How do you get a protein to grip a patch where aromatic rings, acidic side chains and small hydroxyl groups sit side by side, mostly on loops? The rings offer greasy surface to cover, while the charges are costly to take out of water unless they find a partner. That is the problem posed by our site on WDR5A, a plant component of the COMPASS-like H3K4 histone methylase.

Here is the target: MAAPVADDASASPGYVLRSTLEGHRRAVSTVKFSPDGRLLASASADKLLRVWSSSDLTPVAELEGHGEGVSDLSFSPDGRLLASASDDRTVRIWDLAVGGGARLVKTLTGHTNYAFCVSFSPHGNVLASGSFDETVRVWEVRSGKCLRVLPAHSEPVTAVDFDREGDMIVSGSYDGLCRVWDSATGHCVKTLIDDESPPVSFAKFSPNGKFILAATLDSTLLESF

And here is our starting nanobody, numbered straight along the chain rather than by an antibody convention: QVQLVESGGGSVQPGGSLRLSCVVSGYIPSIYSLGWFRQVPGKGLEWVSGIVRKPGFAYYADSVKGRFTISQDNAKNTVYLQMNSLKPEDTAMYYCAASEGKLLGLSLIDYWGKGTQVTVSS

Computed backbone of the complex, before any changes:
């Protein structure tokens, strides 16, 4: 049972631990729910992704094949596909099809250093990846082809996200910047700069698309777009 | 269990140099990132520099970029912070920090050293 967001300690119950899911042998890099909330996926330095049923927390799939640790994952909007970003410099696309467990569908090669972050567009036709090679790449999901290489940052890219319409991509980087890109043209639309900003560790569009939430190594920023 | 021991702190004149060391012992394969934080008197903890052990990627706060260099010696399980062109505002307690993840954010630090004092004054 999930508790609401905590308020005054004396006013209402906070969150409580419901279960601990075990199986990964090294640090878990990320955990995410599928769009319909029925699945939970995790990625780990142990080179695996794991998928669990969210209702009874039983294992559904173990996604094996990456040659190095996995830093990020993203569900496609329909929940049928999973993308993974790995230190082996690849992004992989997995089909979570019924009856056979997960199956590797595509291996996206092109990044010249760790693939660190990944996000499907809201339409599911493309995905974006950010890398230690300082680029963001946009990939066509169906073909596995790289559509664009954005020279996005001067340091490793730590975060990518699409806006709700799939028109814009936000990227964050160790260089302390967040940048917004036109997905179709690859042009930089805006650079968000903080004079004393440490590396950006998180960047995401708000649900209404009017704000970007970003976190740095020592603070959280909210920026109007 | 992982332990971090800093050394190399001290007092220097403005423009001087110091080299801090952090020796890491215990279960080393789980440590992915190492780095340095500092606490200036009267202020909170400030991130200074980090290194991702593989592929050896080093990164720095803007305030120290060009003056400080982080490096590692994997044979000795040691990370160093070479501090050049020191300024009075660099005066702080310097802490070695380690994480099992790539990011070295305050909430993501798994292990801390006890700190070593650096004082820069004329």
């Amino acid at each position: 049972m999930a508790a609401p967001v905590a308020d005054d300690a004396s006013a209402s119950p906070g969150y409580v631990l419901r279960s601990t899911l075990e199986g990964h042998r090294r640090a878990v890099s990320t955990v995410k729910f599928s769009p319909d909330g029925r699945l939970l996926a995790s990625a780990s330095a142990d080179k695996l992704l794991r998928v669990w049923s969210s209702s009874d927390l039983t294992p559904v799939a173990e996604l094996e094949g990456h040659g190095e640790g996995v830093s990020d994952l993203s569900f496609s909007p329909d929940g049928r596909l999973l993308a993974s970003a790995s230190d082996d410099r690849t992004v992989r696309i997995w089909d979570l099809a019924v009856g056979g467990g997960a199956r590797l569908v595509k291996t996206l090669t092109g990044h010249t250093n760790y693939a660190f972050c990944v996000s499907f567009s809201p339409h599911g036709n493309v995905l974006a990846s950010g890398s230690f090679d300082e680029t963001v790449r946009v990939w066509e999901v169906r073909s596995g082809k790289c559509l664009r290489v954005l020279p996005a940052h001067s340091e490793p890219v730590t975060a990518v996200d699409f806006d709700r319409e799939g028109d814009m991509i936000v990227s964050g980087s160790y260089d302390g910047l967040c940048r917004v890109w036109d997905s179709a043209t690859g042009h930089c639309v805006k650079t968000l700069i903080d004079d004393e900003s440490p590396p950006v560790s998180f960047a995401k569009f708000s649900p209404n698309g009017k704000f970007i939430l970003a976190a740095t190594l020592d603070s959280t920023l909210l920026e109007s777009f | 269990q992982v332990q971090l021991v800093e050394s190399g702190g001290g007092s220097v004149q403005p423009g001087g140099s110091l080299r801090l060391s952090c020796v890491v012992s215990g279960y080393i394969p789980s440590i992915y990132s190492l780095g340095w934080f500092r606490q200036v008197p009267g202020k909170g903890l400030e991130w200074v520099s980090g290194i991702v052990r593989k592929p050896g990627f080093a990164y720095y706060a803007d305030s120290v970029k060009g003056r400080f260099t982080i490096s590692q010696d994997n044979a000795k399980n040691t990370v160093y912070l070479q501090m050049n062109s020191l300024k009075p505002e660099d005066t702080a307690m310097y802490y070695c920090a380690a994480s099992e993840g790539k990011l070295l954010g305050l909430s993501l630090i798994d292990y801390w050293g006890k700190g070593t004092q650096v004082t820069v004054s004329s």

Every structure and every change in binding I describe is computed, and none is measured. We edit the best design so far, which I call the parent, and edits always refer to the binder.

At the outset, K102 in the binder's CDR3 forms a salt bridge with target D87 and a hydrogen bond with target S71, while lying against the target rings Y114, F116 and F132. Its neighbour L103 meets target F116, Y174 and S201. CDR2 covers more of the aromatic surface, and framework W47 rests on target P198, P199 and L217.

Let's begin with Y32W+F57L. Judged against the parent, it is predicted to bind far more weakly. In CDR1, tryptophan lacks the hydroxyl with which Y32 can hydrogen-bond to target D87. In CDR2, leucine replaces a ring that covers target E155, P156 and Y174. Either loss could matter, but the design cannot be placed reliably on the target.

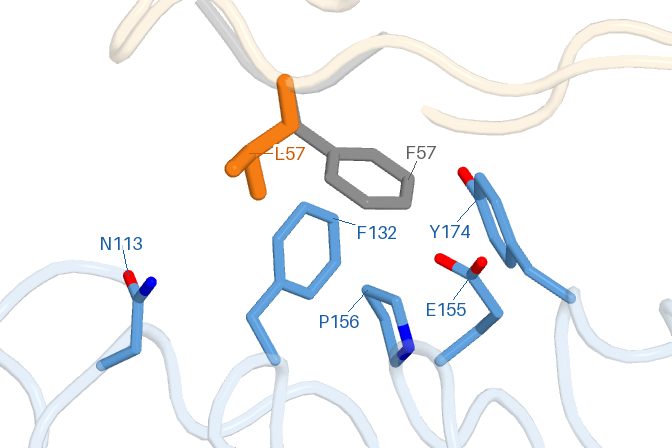
F57L, laid onto the parent's pose, with the old side chain gray, the new one orange, and target N113, F132, E155, P156 and Y174 blue. These views use one predicted model apiece and draw its polar contacts as dashes; a bond that most other predictions lack is treated as absent in the text.

Y32E+V52A, compared with the parent, is predicted to reduce affinity. We have no dependable structure, so I can only infer why. Glutamate would bring a negative charge toward target D87, and alanine would offer target F132 less surface than the CDR2 valine does.

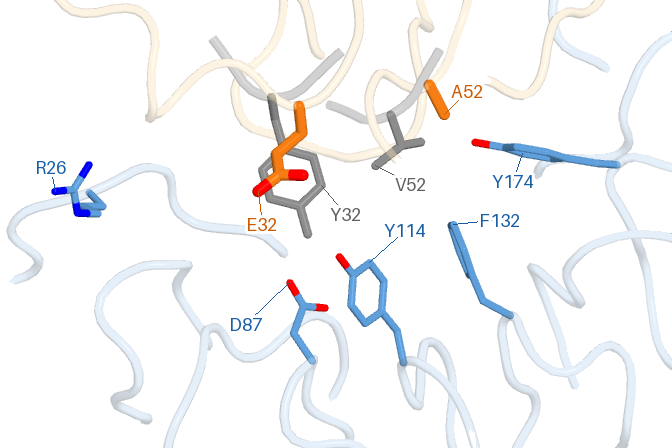
Y32E+V52A with target R26, D87, Y114, F132 and Y174.

If L106M is engineered into this binder, the target is expected to find it a looser partner. L106, in CDR3, only grazes target L217, and methionine is a similarly greasy but more flexible replacement. Yet the binding mode becomes uncertain, which so light a contact does not explain.

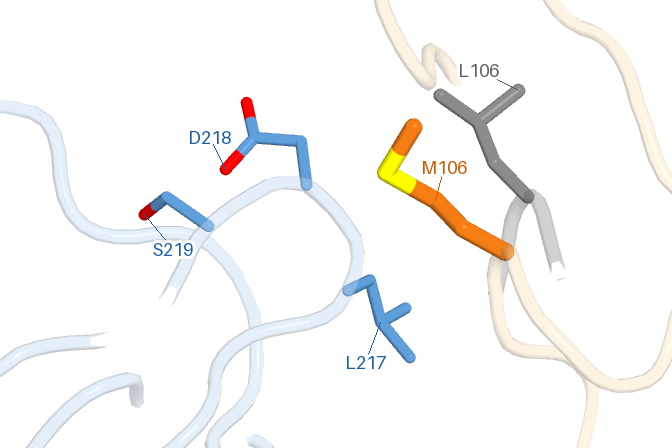
L106M, laid onto the parent's pose, with target L217, D218 and S219.

For the binder carrying P55I+K102L, the modelled association is strongly disfavored relative to the parent. P55, in CDR2, leans on target Y114. Lysine seems to suit position 102 because its hydrocarbon stem can follow the target's rings while its charged tip reaches target D87. Leucine cannot make that salt bridge, a plausible cost, though with two edits and no trustworthy pose I cannot assign blame.

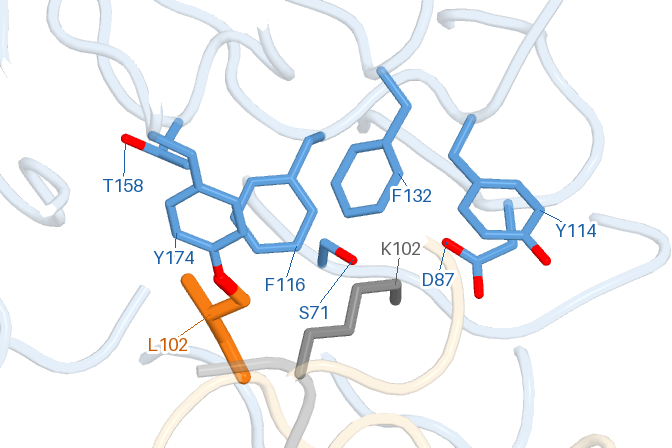
K102L with target S71, D87, Y114, F116, F132, T158 and Y174.

The P29K+P55I design shows reduced binding in the prediction. P29, in CDR1, brushes target R26, so lysine might bring like charges together. Replacing two prolines could also loosen both loops. These remain guesses, because the geometry is unresolved.

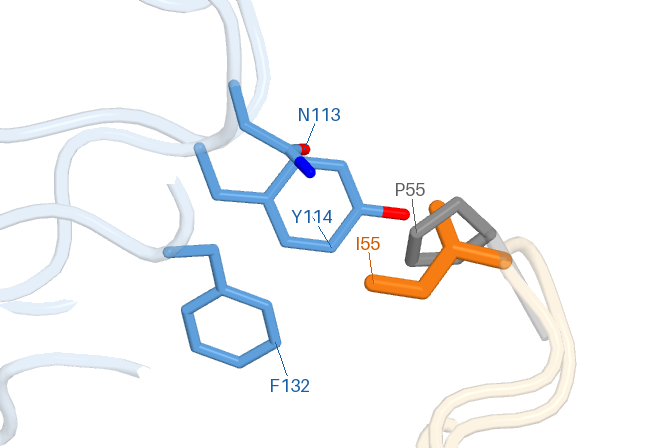
P55I with target N113, Y114 and F132.

Judged against the parent, V52W+Y59L confers diminished predicted binding. Both sit in CDR2, V52 against target F132 and Y59 across target Y174, P199 and L217. Tryptophan may be too bulky for the valine's place, and leucine may fit the tyrosine's poorly, but we have no reliable complex to tell us.

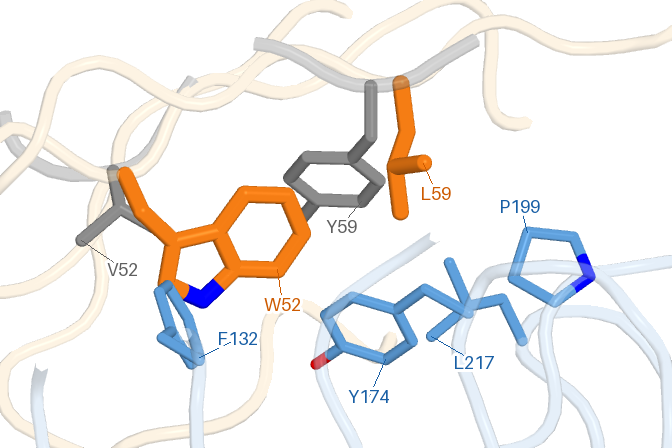
V52W+Y59L with target F132, Y174, P199 and L217.

G101N, compared with the parent, is predicted to enhance affinity. Neither glycine nor asparagine at this CDR3 position keeps a contact with the target. Elsewhere, framework D62 gains a hydrogen bond to the backbone of target S197, although it also approaches the like charge of target E196. Perhaps replacing a flexible glycine steadies the loop beside K102; local contacts give no explanation. We carry G101N forward.

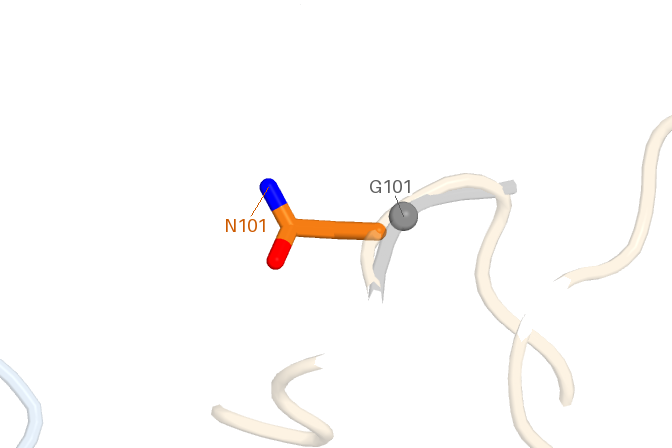
G101N, with no target residue close enough to be drawn.

If K54R+P55I is engineered into this new parent, the target is expected to find it a much looser partner. In the parent's CDR2, K54 makes a backbone hydrogen bond with target Y114, and P55 lies against target Y114 and F132. Arginine keeps the charge, but changing both neighbours may disturb this turn. No credible complex emerges to check that against.

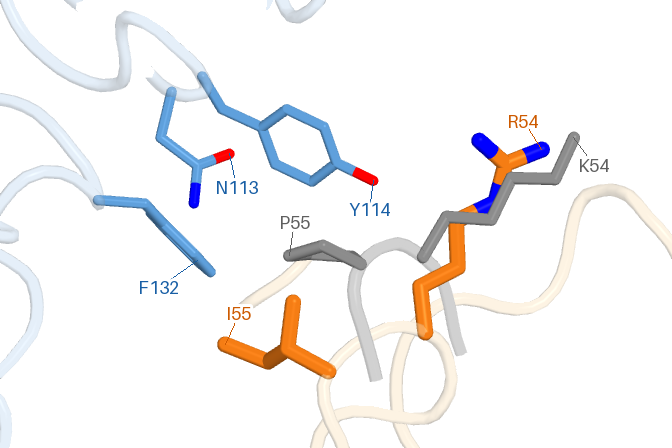
K54R+P55I with target N113, Y114 and F132.

For the binder carrying K54R+L106I, the computed association is disfavored relative to the parent. Arginine keeps the backbone hydrogen bond to target Y114. Isoleucine loses the leucine's light touch on target L217, and K102 loses its hydrogen bond to target S71. Branching close to the backbone at position 106 may nudge CDR3 out of place, though this pair cannot isolate that effect.

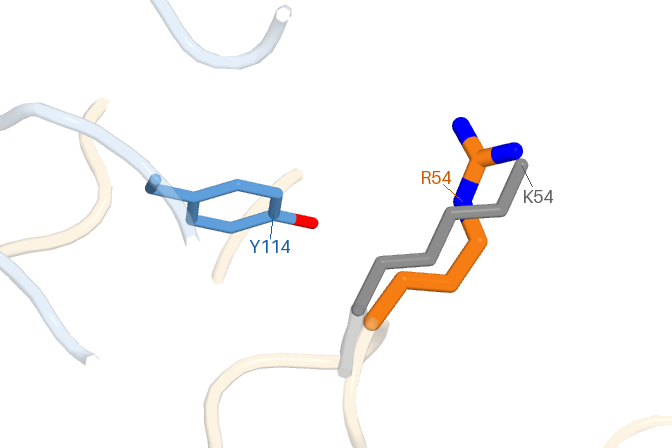
K54R with target Y114.

The P55I+L106I design shows greatly reduced binding in the prediction. It replaces both the proline against target Y114 and F132 and the leucine beside target L217. Two loops may struggle to accommodate a branched side chain at once, but the pose is too uncertain to say which contacts survive.

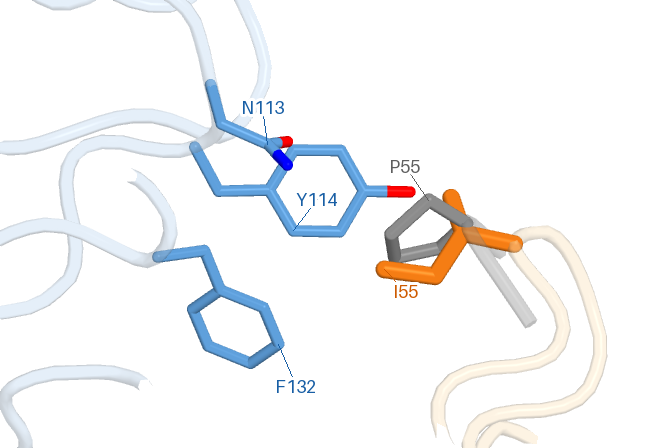
P55I with target N113, Y114 and F132.

Judged against the parent, K54R+G105I confers essentially no change in predicted binding. Position 54 again holds target Y114 through a backbone bond, which need not depend on the side chain. In CDR3, G105 skims target L217, and isoleucine adds only a glancing contact with target S201, while D62 loses its bond to target S197. The pair seems tolerated, but we keep neither edit.

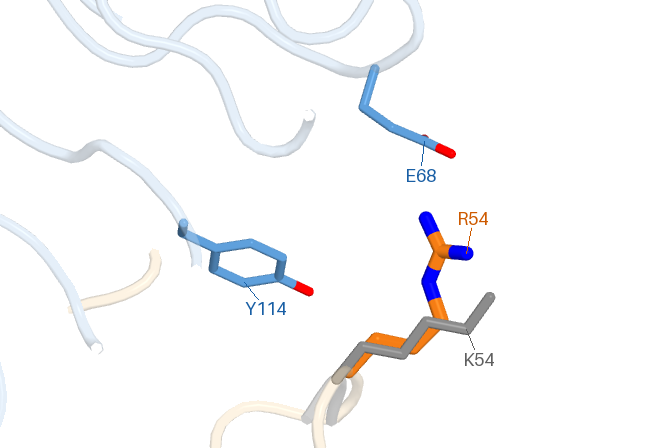
K54R with target E68 and Y114.

Y32S+Y59A, compared with the parent, is predicted to enhance affinity. Notice that both side chains give up contacts. Y32, which in this parent rests on target A45, becomes a serine with no lasting partner. Alanine at 59 keeps target Y174 but lets go of target P199 and L217. The hydrogen bonds from D62 to target S197 and from K102 to target S71 also disappear.

The gains are in CDR3: L103 reaches target T158, and L106 settles against target D218 and forms a backbone-to-backbone hydrogen bond with target L217. My inference is that removing bulk lets this loop seat better, though I cannot credit either edit alone. Both join G101N in the parent.

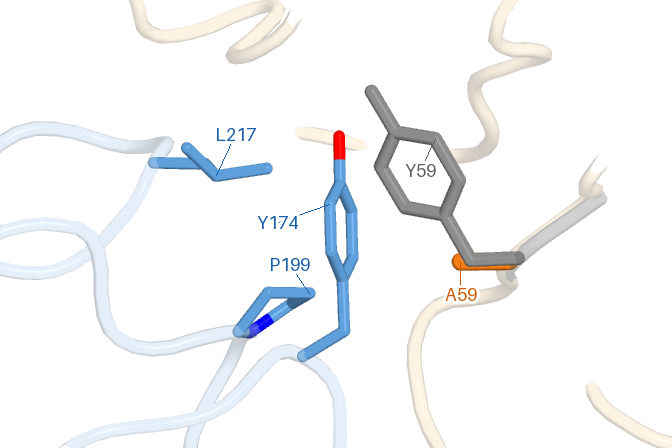
Y59A with target Y174, P199 and L217.

If L104F+S107V is engineered into this binder, the target is expected to find it a far looser partner. These CDR3 residues make only faint contacts, L104 with target Y174 and L217, and S107 with target S219. A rigid ring and a branched, greasy side chain might distort the stretch around L106, but no dependable structure confirms it.

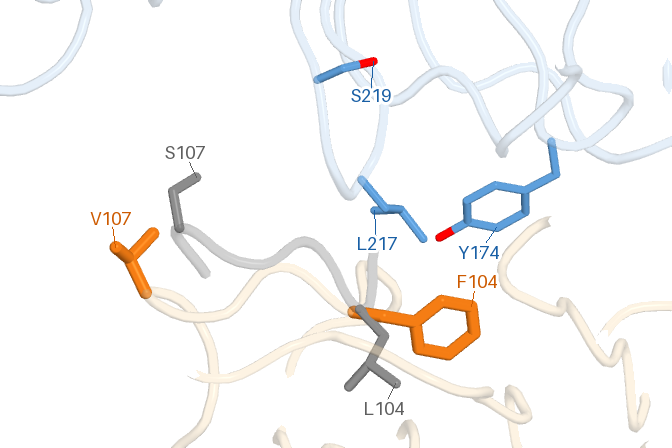
L104F+S107V with target Y174, L217 and S219.

For the binder carrying K54L+L103N, the modelled association is about on par with the parent. Leucine at 54 retains the backbone bond to target Y114. But where L103 nestles among target F116, T158, Y174 and S201, the polar asparagine only brushes the two rings.

The binder also shifts. P55 leaves target Y114, A59 leaves target Y174, and K102 loses its backbone bond to that same Y174. In exchange, binder D62, Y95 and N101 meet target P198, P4 and S29, respectively. These may offset the losses, so a tie does not show that L103 is unimportant. The parent stays.

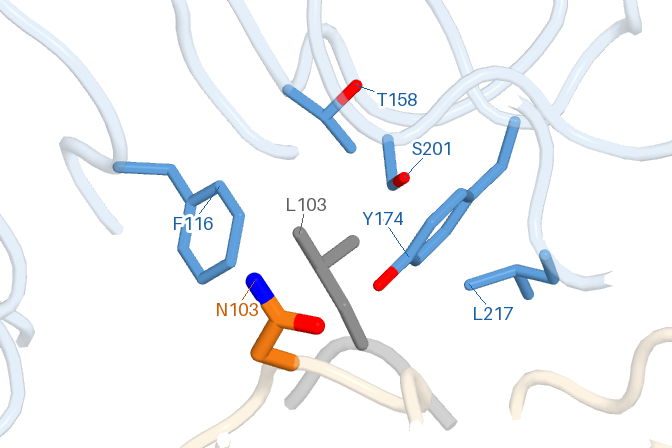
L103N with target F116, T158, Y174, S201 and L217.

The P55I+G105I design shows improved binding in the prediction. I55 covers target Y114 and F132, as proline did, and I105 sits against target S201, where glycine only skimmed target L217. That added surface may outweigh the loss of K54's backbone bond to target Y114 and of L106's contact with target S219. Every earlier design containing P55I fell behind, and the one containing G105I tied, so their value probably depends on the pairing or on the trimmed parent. We carry both forward.

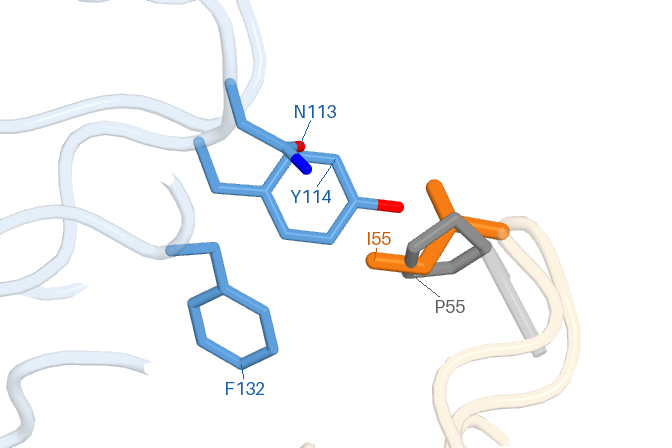
P55I with target N113, Y114 and F132.

Judged against the parent, A59Y+L108Q confers greatly diminished predicted binding. The restored tyrosine again spans target Y174, P199 and L217, D62 regains its bond to target S197, and L103 picks up target L217. However, L106 loses its backbone bond with target L217, which suggests that the seating of CDR3 matters more than the added contacts. Neither residue at CDR3 position 108 holds the target, so any cost of glutamine is probably indirect.

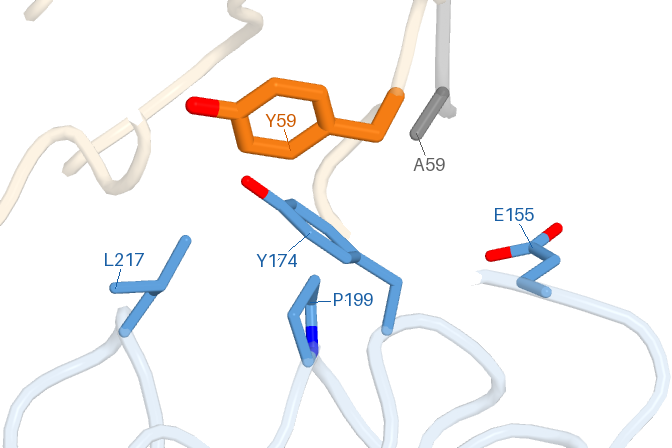
A59Y with target E155, Y174, P199 and L217.

A59Y+L106I, compared with the parent, is predicted to reduce affinity. Tyrosine recovers target P199 and L217, while D62 meets target S197 and L103 meets target L217. But I106 has neither the backbone bond with target L217 nor the contact with target D218. Both designs that restore the tyrosine lose that bond, hinting that the ring competes with CDR3, although isoleucine could contribute here.

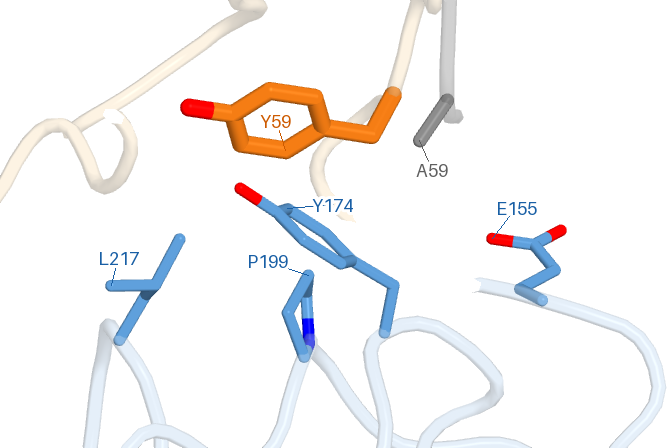
A59Y with target E155, Y174, P199 and L217.

Our best design, then, is Y32S+P55I+Y59A+G101N+G105I. It is predicted to bind far better than the start, with moderate confidence in its modelled interface.

Here is its sequence: QVQLVESGGGSVQPGGSLRLSCVVSGYIPSISSLGWFRQVPGKGLEWVSGIVRKIGFAAYADSVKGRFTISQDNAKNTVYLQMNSLKPEDTAMYYCAASENKLLILSLIDYWGKGTQVTVSS

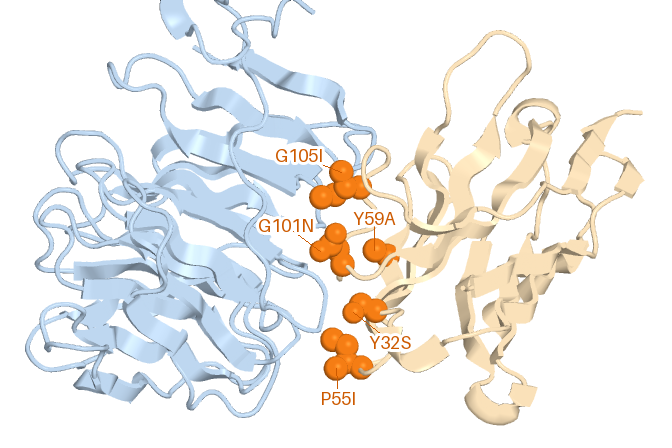
The whole final complex, with the target pale blue, the binder pale orange and the side chains that differ from the start as orange spheres.

So what does this target want from a binder? The predictions favor a long, positively charged side chain at 102, lying along target Y114, F116 and F132 and pairing with target D87. Around it they favor greasy cover: V52 and I55 on target F132, F57 and L103 on target Y174, I105 on target S201, and W47 on target P199 and L217. Framework K65 adds a salt bridge with target E155.

They also favor asparagine over glycine at 101, and small residues at 32 and 59 together, with leucine at 106 bonding backbone to backbone with target L217. They disfavor methionine at 106. Judging only from paired edits, they also argue against removing the charge at 102, placing an acid at 32, using isoleucine at 106, enlarging 104 and 107, or putting the ring back at 59 once CDR3 has settled against the target.